Fitting a nanobody to a DUF3223 domain-containing protein

A surface that mixes oily side chains, exposed backbone and charged groups poses a problem of balance: a binder has to cover the nonpolar parts without stripping water from polar groups that it cannot pair. This site on a DUF3223 domain-containing protein from Betaproteobacteria is such a surface, formed mostly by helices and loops.

The target sequence is: MGRAISITLGAHLFKIKYDLIRFIREVVDRYQVGDYLNAEDTRFCMTLFESHSNYPDKLAPGVARIQLLIQEKGSRGFQIHKLDGTSGNISWTDCVNNRE

The starting nanobody is: EVQLVESGGGLVQAGDSLRLSCTASGRISSSYPMAWFRQAPGKEREFVSVIYPSLGSTDYADSVRGRFSISADSAKNTVYLQMNSLKPEDTAVYYCAVIGLYIESLEDALSNVRHWGQGTQVTVSS

Predicted starting complex, target first:
């Protein structure tokens, strides 16, 4: 069993995983379904997504915008819109859990 | 660990051409854009050109558009900057860079650099 490990994402330092999860939920809560994230929140999410199990391929060839949408289970999540005109969802829970 | 090594700089006359090279010493995913920046004496570092290898697209600062051309050789992990019709105003240290997968605008690319090269001097005399 490991101990809590601090997590650094860009300029943000989180002393425990719960603090990161709370911060992500605060980002989500700033938006309504269908909204696009502002530039600051987009930059934060991009650092978080570096932990995704399929990084960097999941985000290639680059991200234009991130949109808040309803996921299959009714929770709010992120849709990435890519530079080639394609889009897809990305699990922030995967990003948090894949850090271990 | 990724290291970017620029080469091809030098002293040339106005109107001459130079070709800069940037070779990565570590593994860099072809998903990342690659760019050139430059810093003239007494000025801030500025964007010159970018290539998106997986899109096959390029872009340029207005001051070099039509004179400079960026290209890549993925097999050699190398990016090139062909600089034609050089002017004294092009005198600068030129830096190669790996850019993150999100850029608000090309003017903001500087804030999203993941890796910098050490730079190569280009001096254009009149």
């Amino acid at each position: 069993m490991g101990r809590a490990i601090s997590i650094t994402l860009g300029a943000h330092l989180f002393k425990i995983k719960y603090d990161l999860i709370r911060f992500i939920r605060e980002v989500v809560d700033r938006y309504q379904v269908g909204d696009y994230l502002n530039a600051e929140d987009t930059r934060f999410c991009m650092t978080l997504f570096e932990s995704h199990s399929n990084y960097p391929d999941k985000l290639a060839p680059g991200v234009a915008r991130i949109q808040l949408l309803i996921q299959e289970k009714g929770s709010r999540g992120f849709q990435i819109h890519k530079l080639d005109g394609t889009s897809g969802n990305i699990s922030w829970t995967d990003c948090v859990n894949n850090r271990e | 660990e990724v290291q970017l090594v620029e080469s091809g700089g030098g002293l040339v006359q106005a109107g001459d051409s130079l070709r800069l090279s940037c070779t990565a010493s570590g593994r860099i995913s072809s998903s990342y854009p690659m760019a050139w920046f430059r810093q003239a004496p007494g000025k801030e570092r500025e964007f010159v050109s970018v290539i998106y290898p997986s899109l096959g697209s390029t872009d340029y600062a207005d001051s070099v558009r039509g004179r400079f051309s960026i290209s890549a050789d993925s097999a050699k992990n190398t990016v090139y900057l062909q600089m034609n019709s050089l002017k004294p105003e092009d005198t600068a240290v030129y830096y190669c860079a790996v850019i993150g997968l999100y850029i608000e605008s090309l003017e903001d690319a500087l804030s999203n650099v993941r890796h910098w090269g050490q730079g190569t001097q280009v001096t254009v005399s009149s």

Numbering is sequential along each chain and follows no antibody scheme. All structures and outcomes here are computed rather than measured, with each effect drawn from a comparison of predicted interfaces. The starting nanobody serves as the first running best.

After Y52L, the binder is predicted to show a large loss in affinity relative to the running best. Y52, in CDR2, rests against the target's L83, whereas the leucine variant cannot be placed reliably on the target. Leucine is hydrophobic too, so the position probably needs the reach or flat face of a ring. Y52 stays.

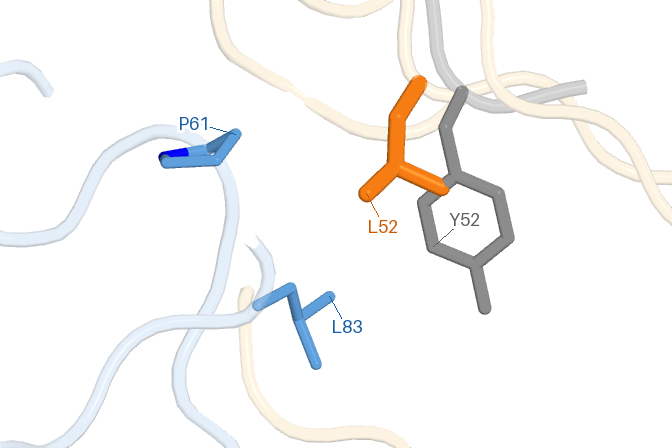
Y52L is shown beside the target's P61 and L83, with the old side chain gray, the new one orange and target residues blue. The close-ups each come from a single predicted structure, whose polar contacts are dashed; the discussion ignores those that don't recur across predictions.

Relative to the running best, Y32V makes the nanobody a poorer binder in the prediction. Y32, in CDR1, lies against the target's Y55 and P56 and hydrogen-bonds to Y55. With valine, the binding arrangement becomes uncertain. Aromatic rings pair well with proline, and a short, branched side chain probably cannot cover the same patch. The substitution is dropped.

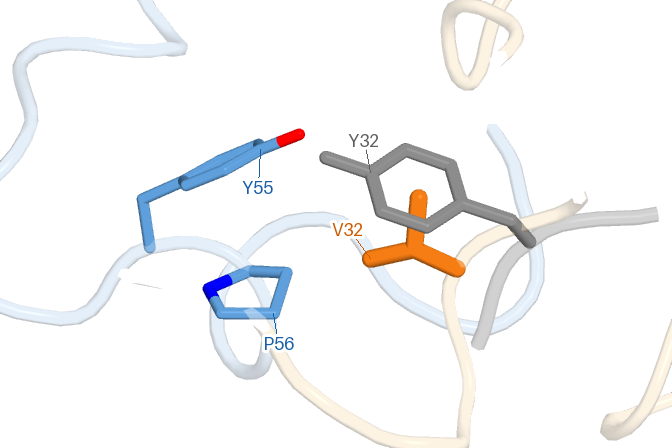
Y32V is shown with the target's Y55 and P56.

The L55G+Y102F variant is one to drop, as it is predicted to bind far worse. L55 in CDR2 covers the target's P61, L83 and D84, while Y102 in CDR3 lies along the target's helix at T42, R43 and M46. No dependable complex emerges for the variant. Glycine removes a whole side chain and phenylalanine only a hydroxyl, but their effects cannot be separated here.

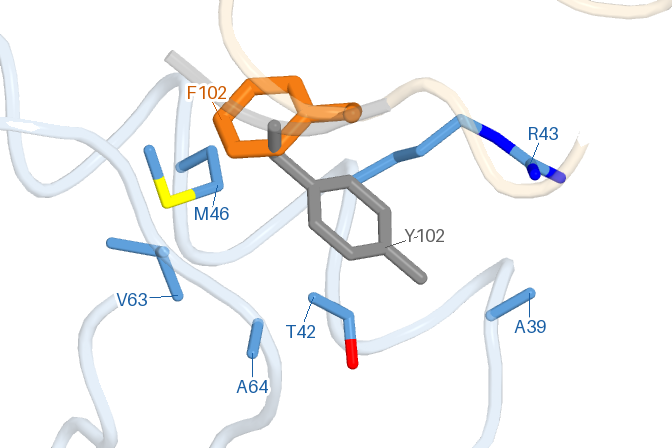
Y102F, with the variant laid onto the earlier design's pose, is shown near the target's T42, R43 and M46.

As for Y32F+E104P, the binder ends up with better predicted binding. F32 gives up the hydrogen bond to the target's Y55 but keeps a ring on P56. In CDR3, E104 touches the target's A39 and forms a salt bridge with R43, whereas P104 only grazes the target's V63 and A64. The binder's L101 also loses contact with the target's Y55.

In exchange, the binder's I103 gains a backbone-to-backbone hydrogen bond with the target's V63 and settles against L83. Proline restricts the backbone and may hold CDR3 in a shape that suits this pairing, although neither substitution can take the credit alone. Both are carried forward.

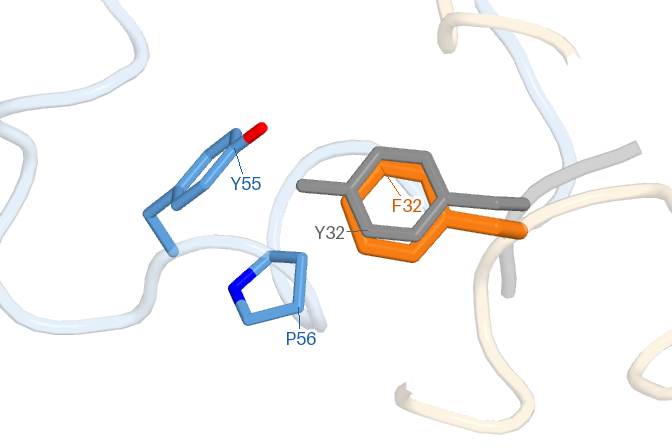
Y32F is shown next to the target's Y55 and P56.

Consider S54V, which leaves predicted binding about where it is. S54 in CDR2 only brushes the target's A60 and P61. Valine makes fuller contact with both, and the binder's S29 now meets the target's P56. The contacts do not explain why this brings no benefit, a reminder that a fuller interface need not be a better one. S54 stays.

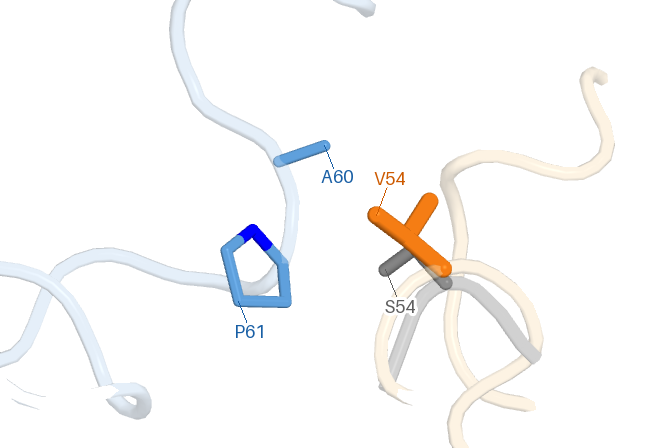
S54V is shown with the target's A60 and P61.

After Y52F+L110I, the binder is expected to show a gain in affinity over the running best. F52 meets the target's L83 just as tyrosine does, and position 110 in CDR3 has no lasting contact with the target before or after. Losing a hydroxyl may make the ring easier to bury, or isoleucine may support the loop differently, but the contacts cannot tell us. Both substitutions join the running best.

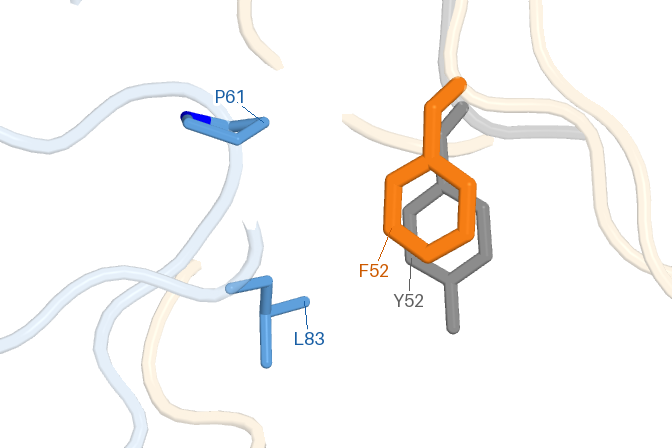
Y52F is shown beside the target's P61 and L83.

Relative to the running best, P104N makes the nanobody a poorer predicted binder. Proline skims the target's V63 and A64, and asparagine skims only A64. With so little direct contact at stake, the likelier cause is that asparagine loosens a loop that proline holds in shape. P104 is retained.

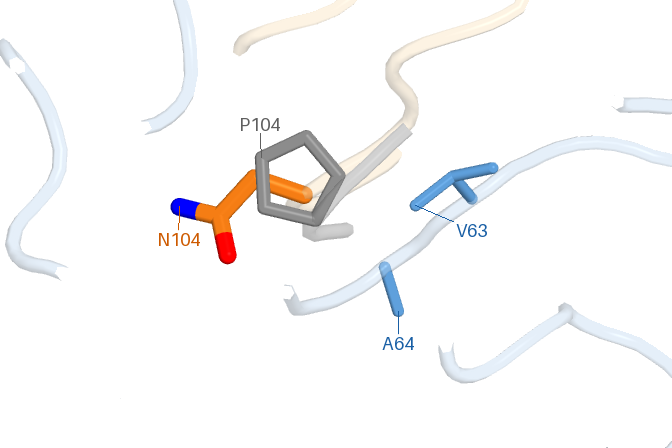
P104N is shown with the target's V63 and A64.

The L101I+I103T variant is set aside, with far worse predicted binding. In the running best, L101 fits against the target's P56, L59 and G62, I103 touches the target's L83, and both hydrogen-bond through their backbones to that of the target's V63. The variant has no well-defined placement. Isoleucine moves a branch next to the backbone at 101, and threonine makes 103 smaller and more polar. Either could disturb this close pairing.

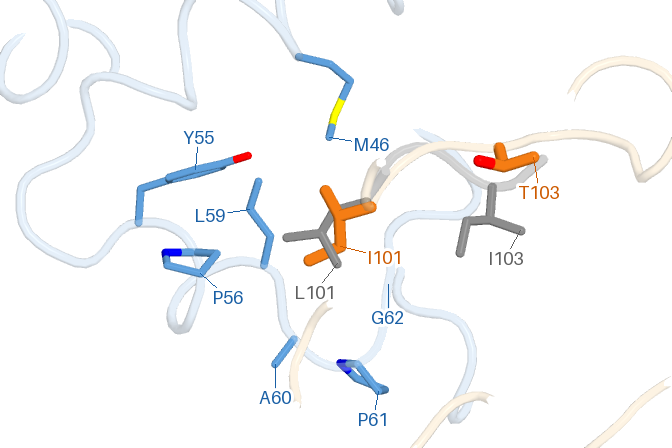
L101I+I103T is shown with target residues including P56, L59 and G62.

As for F32L+R114P, the binder ends up binding far worse in the prediction. In the current running best, F32 contacts the target's Y55 and P56, while R114 in CDR3 forms a salt bridge with the target's E50 and a hydrogen bond to Y55. The variant yields no trustworthy complex. It loses both a ring and a positive charge, and proline may also distort the end of CDR3, so the cause cannot be assigned. Neither substitution is kept.

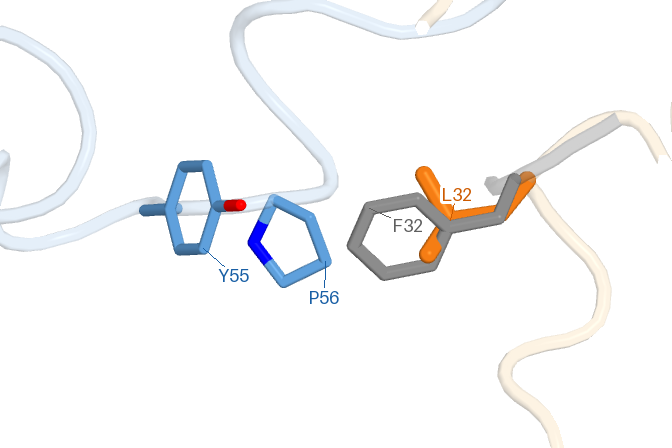
F32L, with the variant superimposed on the earlier design's pose, is shown beside the target's Y55 and P56.

Consider Y102W, which is predicted to worsen binding. Tryptophan keeps tyrosine's contacts with the target's T42, R43 and M46, reaches A39 and adds a hydrogen bond to the backbone of A64. These contacts do not account for the loss. One possibility is that the larger ring fits only at some cost to the surrounding loop. Y102 stays.

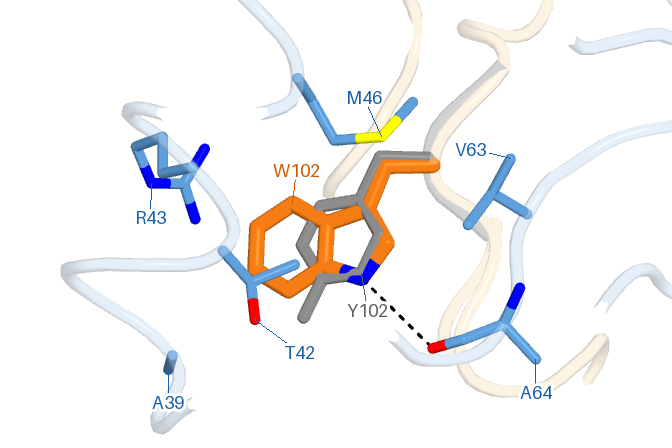
Y102W is shown with target residues including A39, T42, R43, M46 and A64.

After L55R+I103V, the binder shows a large loss in computed affinity relative to the running best. L55 lies on the target's P61 and D84, and arginine trades that packing for a salt bridge with D84. V103 preserves the backbone bond to the target's V63 and the contact with L83, while the binder's R114 loses its hydrogen bond to the target's Y55. A salt bridge competing with water may be poor payment for nonpolar packing, though the smaller valine could also contribute. Both are discarded.

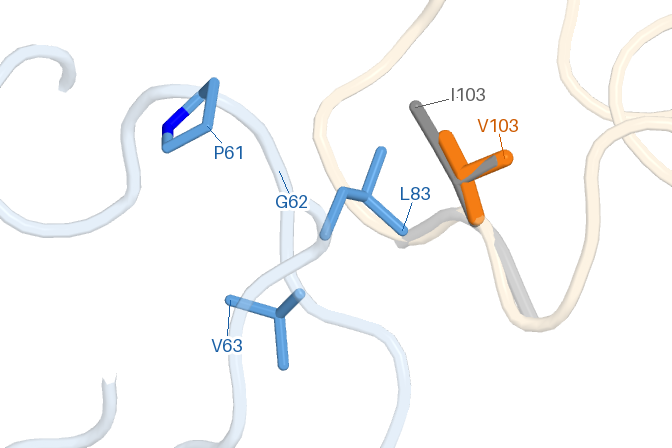
I103V is shown with the target's P61, G62, V63 and L83.

Relative to the running best, A109L is predicted to make the nanobody a better binder. Neither alanine nor leucine at this CDR3 position touches the target consistently, so the interface contacts offer no explanation. The larger side chain may fill space within the nanobody and steady the loop. A109L is carried forward.

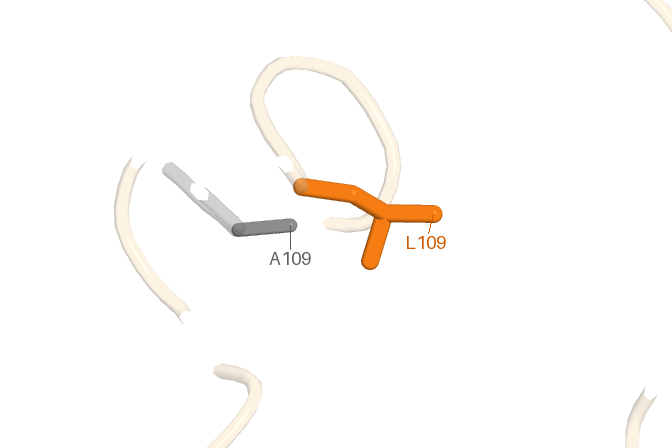
A109L is shown with no target residue close enough to be drawn.

The S31G variant is rejected, as its modelled binding is far worse. S31 in CDR1 sits against the target's P56 and A60 and hydrogen-bonds to D57. Glycine makes only glancing contact with the target's A60 and P61. The lost hydrogen bond and packing, perhaps together with a more flexible backbone, probably explain how so small a side chain can matter so much.

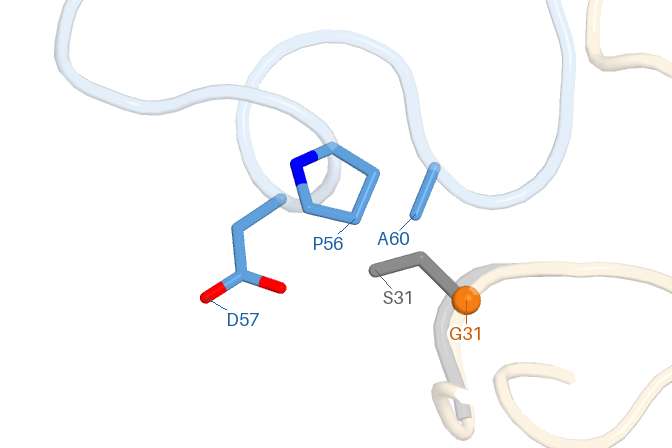
S31G is shown with the target's P56, D57 and A60.

As for L101N+I103Y, the binder ends up with far weaker predicted binding. The original residues pair with the backbone of the target's V63 and present nonpolar side chains to its P56, L59 and L83. The variant finds no convincing position on the target. Asparagine brings an amide into largely nonpolar surroundings, and tyrosine may be too bulky beside the paired backbones. Either or both may be responsible, and neither is kept.

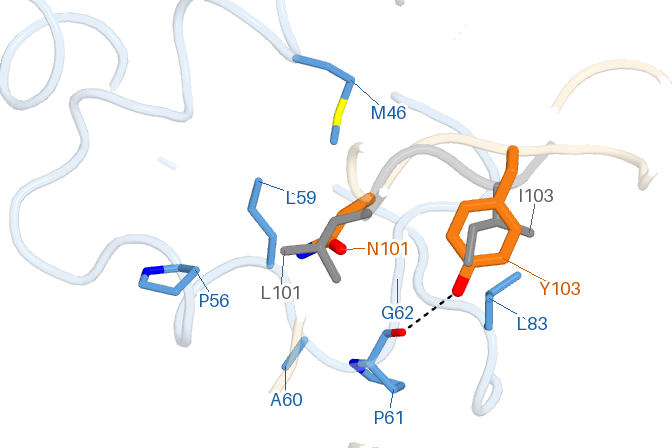
L101N+I103Y is shown with target residues including P56, L59, G62 and L83.

Consider S31R, which is expected to worsen binding. Arginine keeps contact with the target's P56 and A60 and lies along D57, replacing serine's hydrogen bond with a salt bridge. Elsewhere, the binder's S54 gains contact with the target's P61, but its L101 comes away from the target's P56. The long side chain may nudge the interface out of its preferred fit. Taken with the glycine result, this suggests that a small polar residue suits the position, and S31 stays.

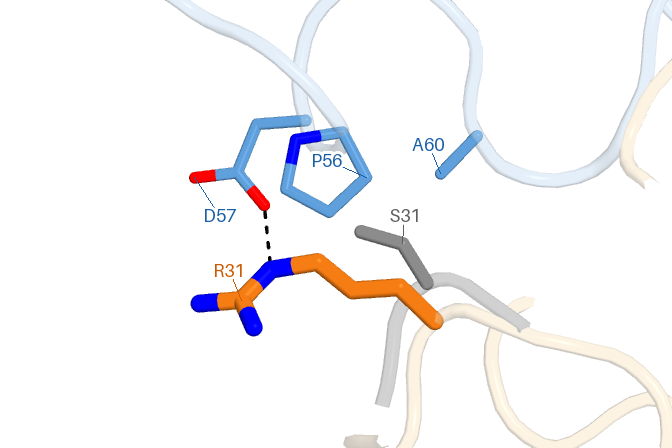
S31R is shown beside the target's P56, D57 and A60.

After L101K, the binder is predicted to show a steep loss in affinity relative to the running best. Leucine nestles among the target's P56, L59 and G62, whereas the lysine variant cannot be positioned with confidence. Burying a charge there is probably costly and may also disrupt the backbone bond to the target's V63. This single substitution shows that position 101 is sensitive in its own right, and leucine remains.

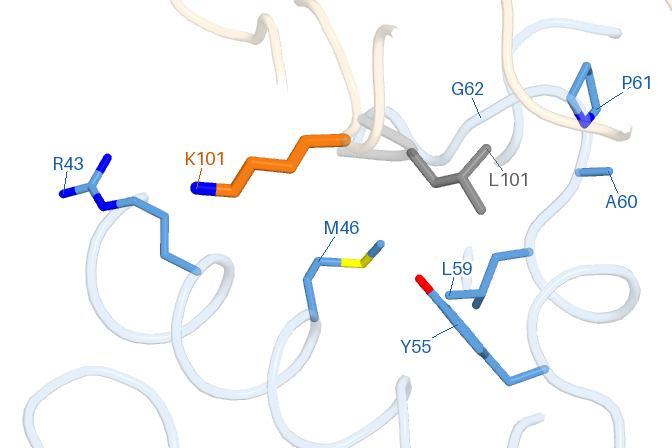
L101K, with the variant laid onto the earlier design's pose, is shown near target residues including M46, Y55, L59 and G62.

The Y102L+P104G variant is one to drop, with far worse computed binding. Y102 spans the target's T42, R43 and M46, and P104 lightly touches the target's V63 and A64. The variant's contacts are too uncertain to read. Leucine removes the broad ring, and glycine exchanges the most constrained backbone for the least. Both are plausible causes, and this pair does not distinguish them.

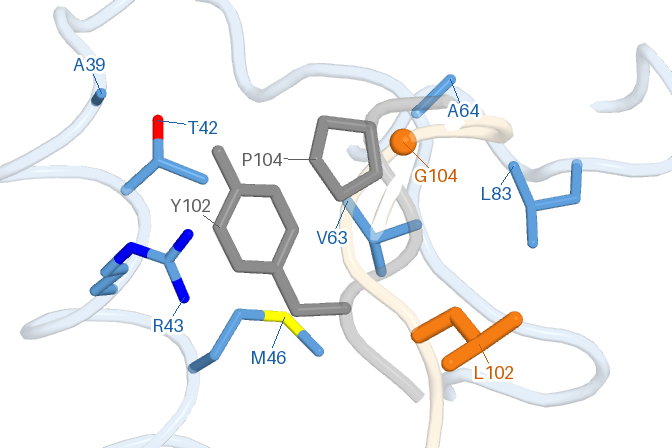
Y102L+P104G is shown with target residues including T42, R43, M46, V63 and A64.

The best design overall carries Y32F+Y52F+E104P+A109L+L110I. It is predicted to bind far better than the starting nanobody, and its interface is modelled with confidence.

Its sequence is: EVQLVESGGGLVQAGDSLRLSCTASGRISSSFPMAWFRQAPGKEREFVSVIFPSLGSTDYADSVRGRFSISADSAKNTVYLQMNSLKPEDTAVYYCAVIGLYIPSLEDLISNVRHWGQGTQVTVSS

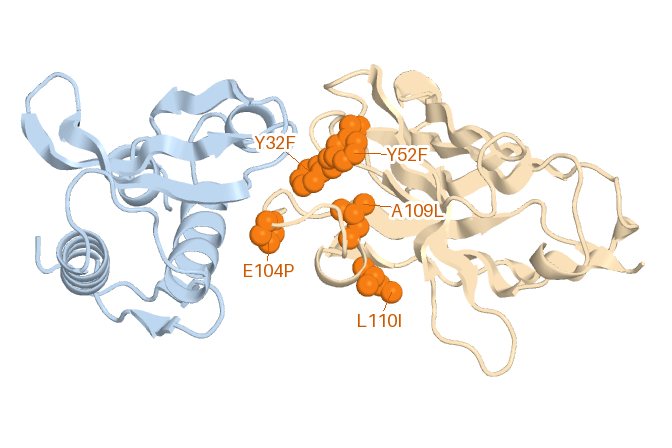
The whole final complex is shown with the target pale blue, the binder pale orange and the side chains that differ from the start as orange spheres.

For this target, the predictions favor a CDR3 that pairs its backbone with the target's V63 through nonpolar residues at 101 and 103, here leucine and isoleucine. Between them, Y102 covers the target's helix and does better than the larger tryptophan. Proline is favored at 104 and leucine at 109, probably for their effect on loop shape, since they make little or no contact with the target.

Around that center, the predictions favor aromatic rings at binder positions 32 and 52, facing the target's P56 and L83 respectively, and keeping L55 over the target's P61. The polar side-chain contacts come from a small hydrogen-bonding residue at 31, facing the target's D57, and from R114, facing the target's E50 and Y55. They argue against a charge at 101, smaller aliphatic residues in place of the rings, and glycine at contact positions. They also argue against adding arginine just to gain a salt bridge, since both variants that do so lose packing and are predicted to bind worse.